The target is a DUF309 domain-containing protein from Hydrogenimonas: MGEACKTFIQLIKKCEYYEAHEVLEDIWFPRRFEKDEEILIIKGFINASVAFELVKKGRMEAAKKAWNVYLKYSPLLENSTSEHLPIYKEIEKLLEQKYEQLFRS

The starting design is a 78-residue minibinder: GEAEELALLQEAERVIAALGREVVREAGSNDERKVRDLQRVPSAALSAEEQIELVRAARSGSTGFVEENKQFMRDWLN

Predicted complex (target, then binder):
Amino acid sequence: MGEACKTFIQLIKKCEYYEAHEVLEDIWFPRRFEKDEEILIIKGFINASVAFELVKKGRMEAAKKAWNVYLKYSPLLENSTSEHLPIYKEIEKLLEQKYEQLFRS
Amino acid sequence: GEAEELALLQEAERVIAALGREVVREAGSNDERKVRDLQRVPSAALSAEEQIELVRAARSGSTGFVEENKQFMRDWLN
Repeated sequence: MGEACKTFIQLIKKCEYYEAHEVLEDIWFPRRFEKDEEILIIKGFINASVAFELVKKGRMEAAKKAWNVYLKYSPLLENSTSEHLPIYKEIEKLLEQKYEQLFRS
Repeated sequence: GEAEELALLQEAERVIAALGREVVREAGSNDERKVRDLQRVPSAALSAEEQIELVRAARSGSTGFVEENKQFMRDWLN
């Protein structure tokens, strides 16, 4: 989990959003039927990177849909007891900064 | 229960995969990587409740929600 999140951060910073979504999907997809909080948190992060890729493609309505999915799961960070919470919070901050840049342009 | 919910979610994945193949075919492609991509991205974008809703729409022949999901796939593919 931790190494994948570090890679995700670097890819988002490089605006490599397609590659970013793949990194977390590789963890999420085998575990997608679990009701685990961390799996739902990364499901949210996946959808944020999908939203940013859709912005690059000029598909703004689809991008807003994917961003709304991120917003559905981001509240889980408020009460999380995960050992990975510090890096999840780092991701949350990065994604929200990118959102302001891309959707307010 | 839980076993019944899992079965519906597994059916939802089969529905999503079938829709993804339709979208790839509409685009004039046979690329299996695009088909796989159109399974994973929409699966992540739908809640469990929405996946079950998609199954019910597909079973009943209702087209609205099915078409919305196909349009999301087209936007991702293009």

The target's site is mostly helical, with aromatic residues (Y18, W28, F29, F33), a hydrophobic patch (V50, L54, A62) and scattered charges (E25, D26, R32, K57, R59). All structures and binding changes here are computed, not measured. Each mutant is built on and compared with the incumbent, the best design so far.

## Mutant 1

Binder E13 forms a salt bridge with target R32 and rests on F33, while binder L77 grazes target K57. Is complex formation favoured or disfavoured by E13->P with L77->H?

Disfavoured, in the prediction. Little contact remains at either position, and binder E5, L6 and L9 lose theirs. Proline probably distorts the first helix.

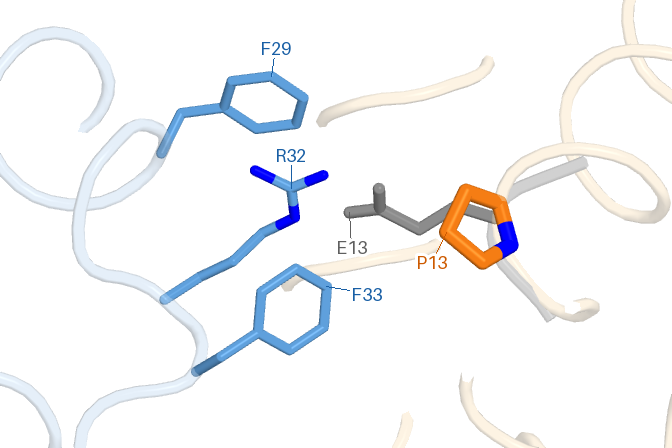
E13->P beside target F29, R32 and F33, with the old side chain gray, the new one orange and target residues blue. The close-ups each come from a single predicted structure, whose polar contacts are dashed; only those that persist from model to model count as bonds in the text.

## Mutant 2

Binder R40 pairs with target D26 and lies against F29; binder L46 makes a backbone hydrogen bond to target K43. What is the net effect of R40->F with L46->I?

A large predicted loss in binding. F40 meets target E25 and F29, but the salt bridge and hydrogen bond disappear. Either loss could matter.

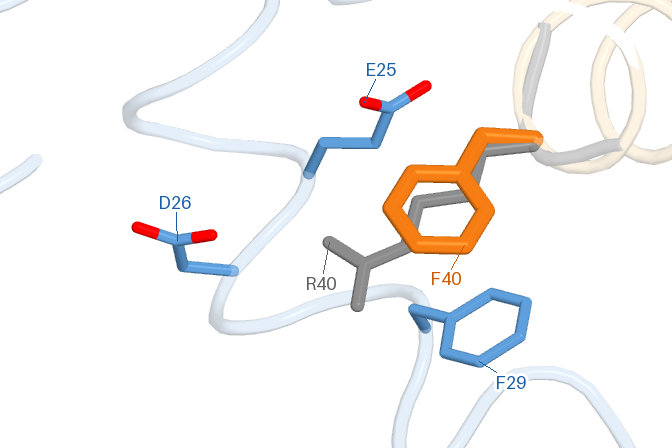
R40->F beside target E25, D26 and F29.

## Mutant 3

Binder S47 skims target K43, K72 and Y73. Binder W76 nestles among target Y18, H21, V50, E53 and L54, with a backbone hydrogen bond to K57. S47->W with W76->F: keep or toss?

Toss; predicted binding worsens sharply. The binder cannot be placed reliably, so contacts offer no explanation.

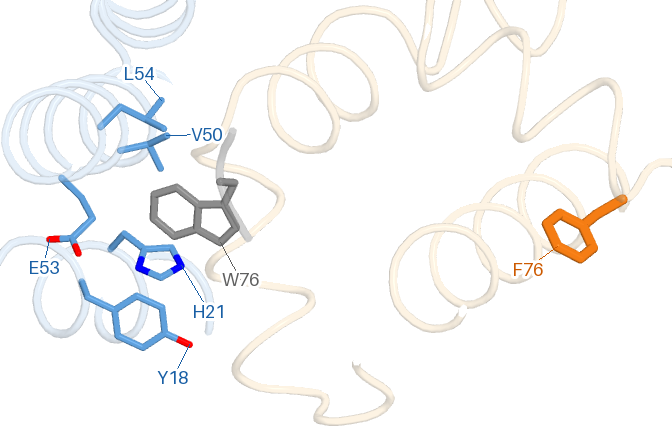
W76->F overlaid on the incumbent's pose, among target Y18, H21, V50, E53 and L54.

## Mutant 4

Binder Q10 leans on target F33, and binder R33 has no stable partner. Can you tell whether Q10->L with R33->E damages the interface?

No, predicted binding holds, and the incumbent stays. L10 keeps the same contact, while E33 sits near negatively charged target E22 at no evident net cost.

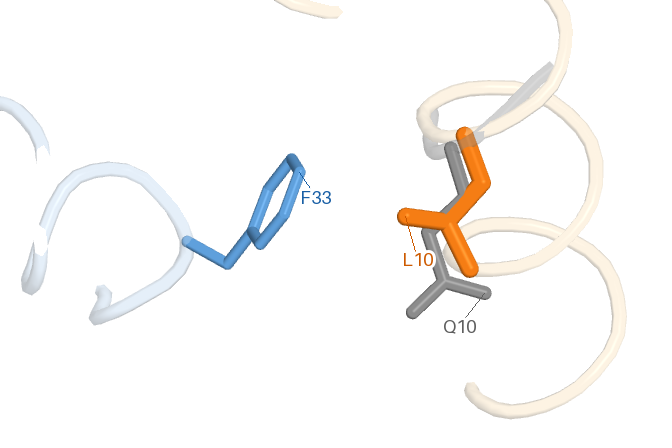
Q10->L beside target F33.

## Mutant 5

Binder D75, in the fourth helix, pairs with target R59 and touches A62; binder R40 pairs with target D26. Do R40->K and D75->R favour or disfavour complex formation?

They are predicted to disfavour it. Both salt bridges vanish, and R75 probably repels target R59, although binder N78 gains a backbone hydrogen bond there.

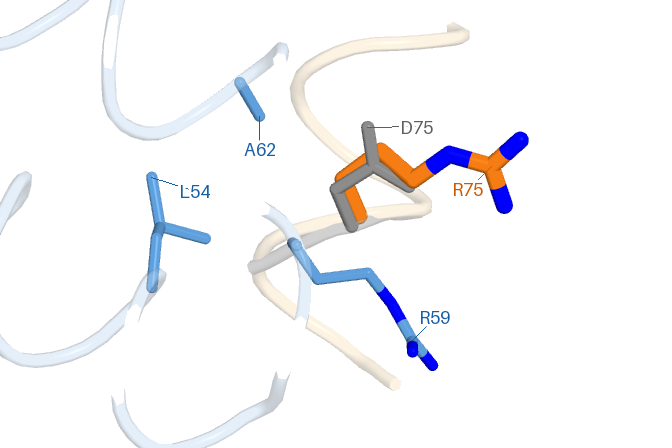
D75->R beside target L54, R59 and A62.

## Mutant 6

Binder E13 and D75 pair with target R32 and R59, respectively. What is the net effect of E13->W with D75->F?

A large loss in modelled binding. W13 lies against target F29 and F75 against target R59, while binder W76 loses its hydrogen bond. Aromatic packing seems a poor substitute for the two charge pairs.

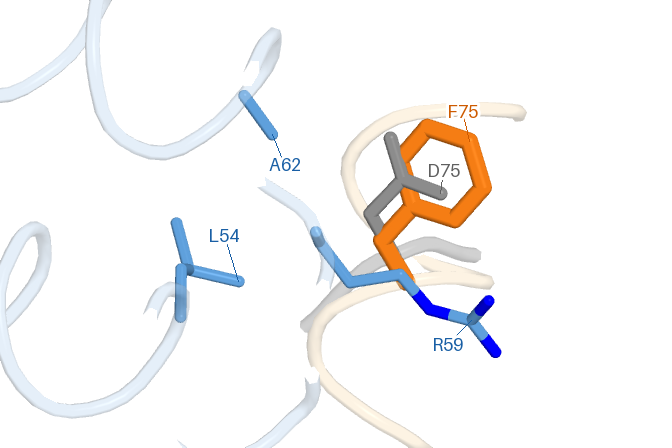
D75->F beside target L54, R59 and A62.

## Mutant 7

Binder A27 makes no lasting target contact, and binder S43, in the second helix, only brushes target W28 and K43. A27->S with S43->I: keep or toss?

Keep; predicted binding improves, and both mutations enter the incumbent. I43 settles against target W28, while S27 stays uninvolved. Hydrophobic contact with the ring is the likely benefit, though neither mutation is tested alone.

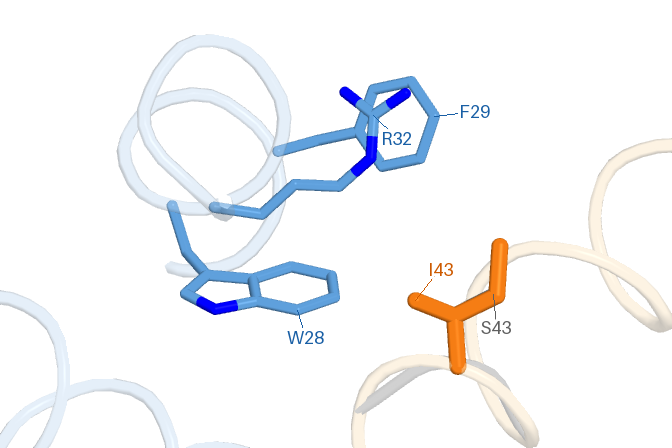
S43->I beside target W28, F29 and R32.

## Mutant 8

Binder E5 pairs with target K35, and binder W76 spans the target surface from Y18 to L54. Would you say E5->Y with W76->L damages the interface?

Yes, binding is expected to suffer. Y5 finds no partner, and L76 retains only target L54 and the K57 hydrogen bond, suggesting leucine is too small. Binder E2 takes over target K35, but binder R40 loses its salt bridge.

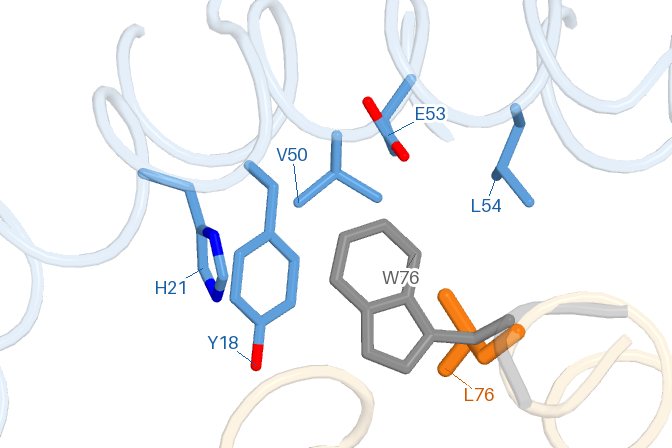
W76->L among target Y18, H21, V50, E53 and L54.

## Mutant 9

Binder D75 pairs with target R59, while the binder's terminal N78 hardly reaches target K57 and R59. Is complex formation favoured or disfavoured by D75->A with N78->D?

Neither; predicted formation is about the same, so the incumbent stays. D78 picks up the salt bridge and a backbone hydrogen bond to target K57, plausibly compensating for the removed acid.

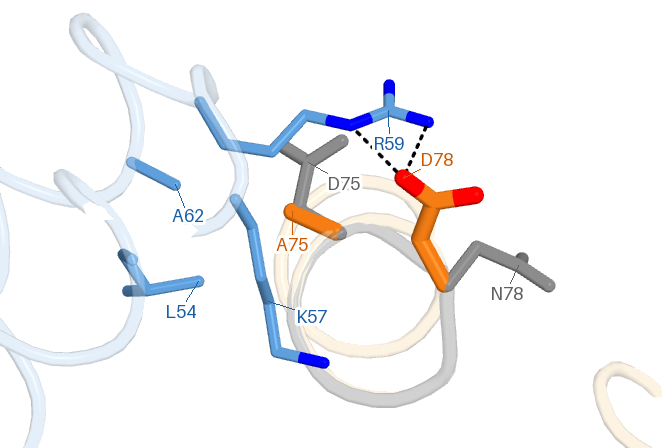
D75->A and N78->D beside target L54, K57, R59 and A62.

## Mutant 10

Binder A44 sits against target W28, with a backbone hydrogen bond to N47, and binder D75 pairs with target R59. What is the net effect of A44->Y with D75->W?

A large predicted loss in binding. Y44 additionally reaches target E25, K43, I46 and V50, yet binder V41 loses its packing, and the salt bridges at binder positions 40 and 75 break. Tyrosine may crowd its neighbours.

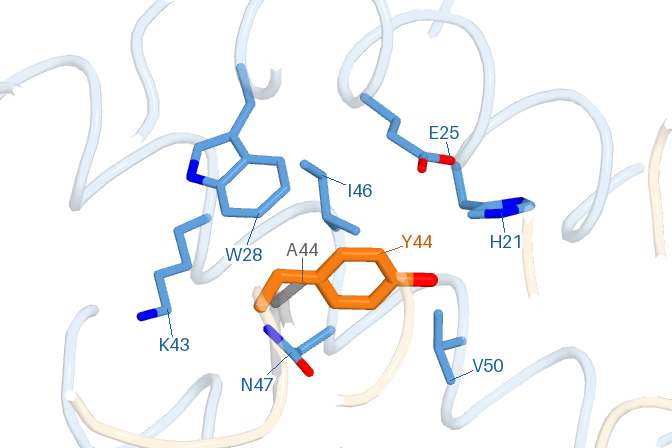
A44->Y among target E25, W28, K43, I46, N47 and V50.

## Mutant 11

Binder E13 pairs with target R32; binder D37 hydrogen-bonds to target Y18, near E22. E13->Q with D37->F: keep or toss?

Toss; computed binding worsens. Q13 offers target R32 only a hydrogen bond, and F37 trades target Y18 for E22 and E25. Those acids probably suit a nonpolar ring poorly.

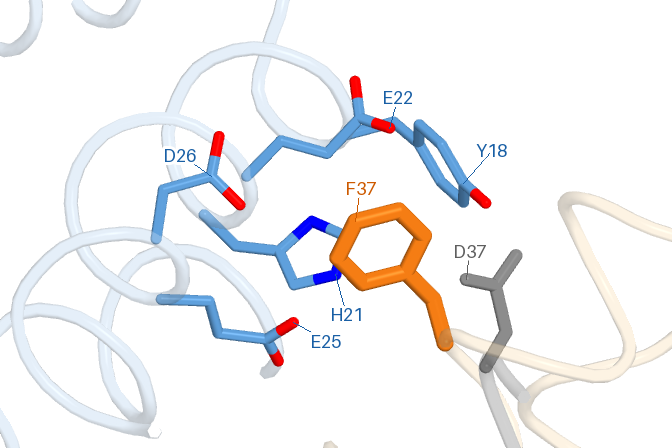
D37->F beside target Y18, E22 and E25.

## Mutant 12

Neither binder G1 nor P42 consistently touches the target. Can you tell whether G1->S with P42->L damages the interface?

No, predicted binding benefits, and both mutations join the incumbent. Contacts do not explain this: neither new residue engages the target, and binder E5 loses its salt bridge and E13 some packing. Removing proline may steady the second helix.

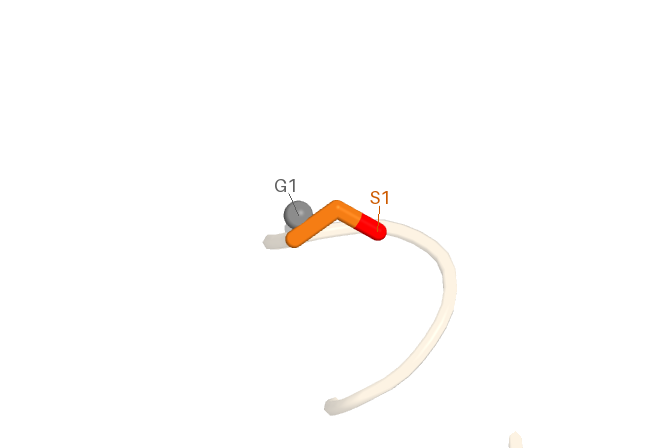
G1->S, with no target residue near enough to draw.

## Mutant 13

Binder S47 lies at the fringe of target K43, K72 and Y73, and binder D75 pairs with target R59. Do S47->R and D75->Y favour or disfavour complex formation?

They strongly disfavour it in the prediction, and no dependable bound arrangement emerges. Losing the acid or adding positive charge near lysines might be responsible.

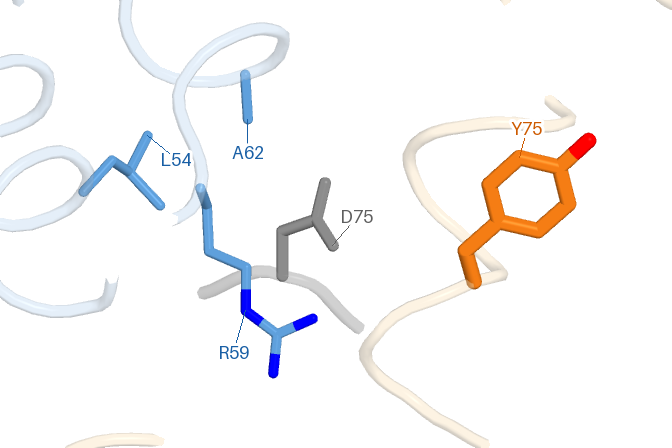
D75->Y overlaid on the incumbent's pose, beside target L54, R59 and A62.

## Mutant 14

Binder V41 touches target V50, and binder L46, in a loop, has its backbone bond to target K43. What is the net effect of V41->L with L46->Y?

A net loss in predicted binding. Both contacts survive, and binder E50 gains a salt bridge to target K72, but binder D37 stops packing against target Y18. The cause is unclear.

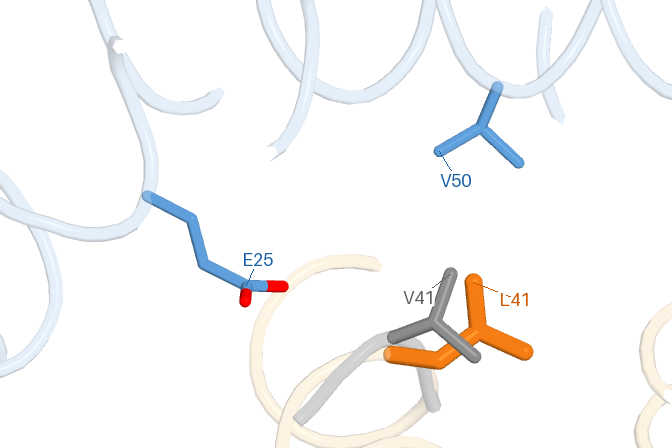
V41->L beside target E25 and V50.

## Mutant 15

Binder R40 now rests on target E25 and F29 without a salt bridge, while binder S47 still skims the target. R40->Q with S47->F: keep or toss?

Either; predicted binding barely changes, and the incumbent stays. Q40 retains target F29, and F47 covers target V69, K72 and Y73. The added packing may be unimportant or offset by the other mutation.

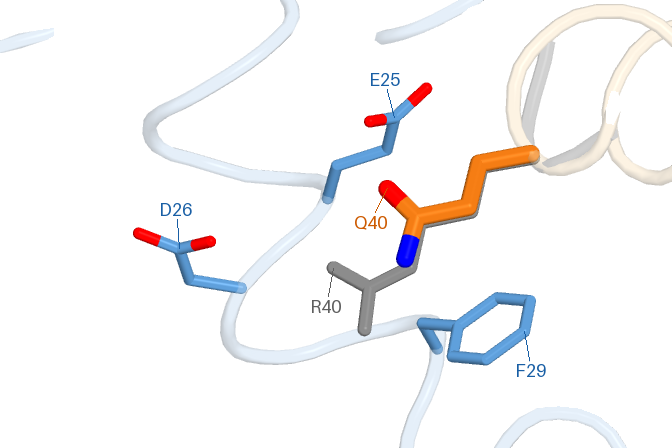
R40->Q beside target E25, D26 and F29.

## Mutant 16

Binder L6 lies on target F33, and binder A45 grazes target N47 and V69. Would you say L6->M with A45->Q damages the interface?

No, binding is expected to hold, leaving the incumbent in place. M6 preserves the hydrophobic contact and Q45 remains peripheral, which probably explains the tolerance.

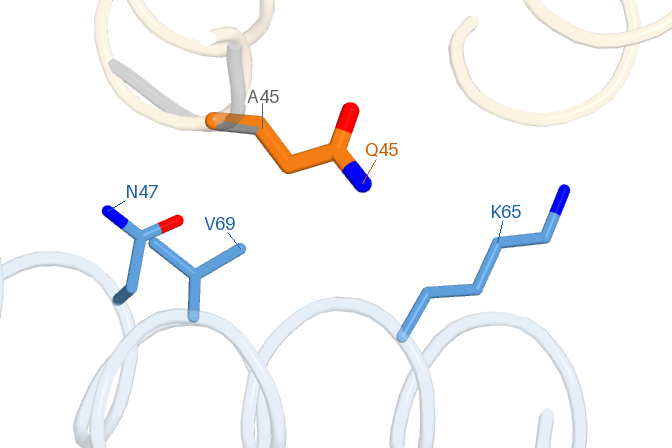
A45->Q beside target N47, K65 and V69.

## Mutant 17

Binder R40 touches target E25 and F29, and binder L77 brushes target K57. Is complex formation favoured or disfavoured by R40->E with L77->K?

Neither, by prediction, so the incumbent stays. K77 remains marginal, and E40 keeps target F29 despite the like charge of nearby E25. With its salt bridge already gone, position 40 seems tolerant of charge.

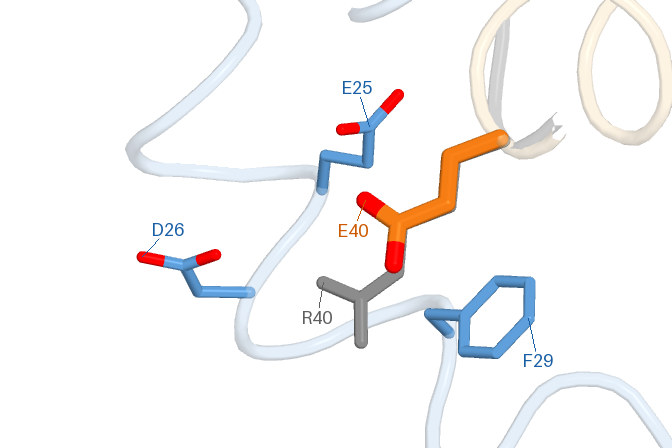
R40->E beside target E25, D26 and F29.

## What the target wants

The best design is mutant 12, carrying G1->S, A27->S, P42->L and S43->I: SEAEELALLQEAERVIAALGREVVRESGSNDERKVRDLQRVLIAALSAEEQIELVRAARSGSTGFVEENKQFMRDWLN

Its interface is confidently modelled, and its predicted binding is far better than the starting design's.

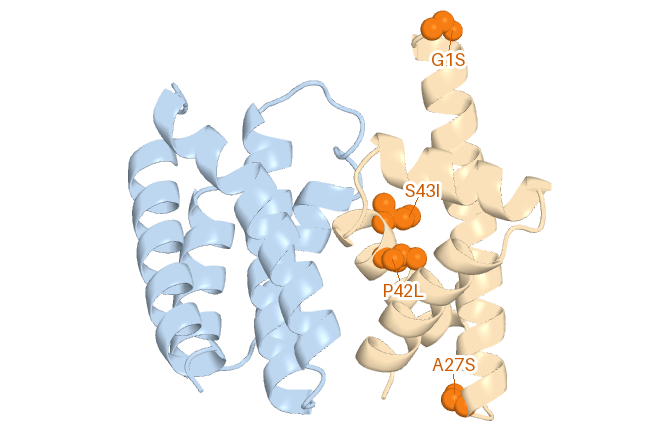
The final complex, with the target pale blue, the binder pale orange and side chains that differ from the start as orange spheres.

In the binder's fourth helix, the predictions favour tryptophan at 76 for the target's Y18, H21, V50 and L54 surface, with binder F72 nearby. They also favour an acid facing target R59, at binder position 75 or possibly 78.

In the second helix, they favour hydrophobic I43 against target W28 and F29, compact binder residues at 41 and 44, D37 bonded to target Y18, and leucine over proline at 42. Just beyond, binder L46 keeps a backbone bond to target K43. In the first helix, nonpolar residues at 6 and 9 cover target F33, and an acid at 13 meets target R32.

The predictions discourage helical prolines, shrinking binder W76, leaving target R59 without an acid, and aromatic bulk at binder positions 13, 37, 40, 44 or 75. Because the mutations come in pairs, each single-position preference remains an inference.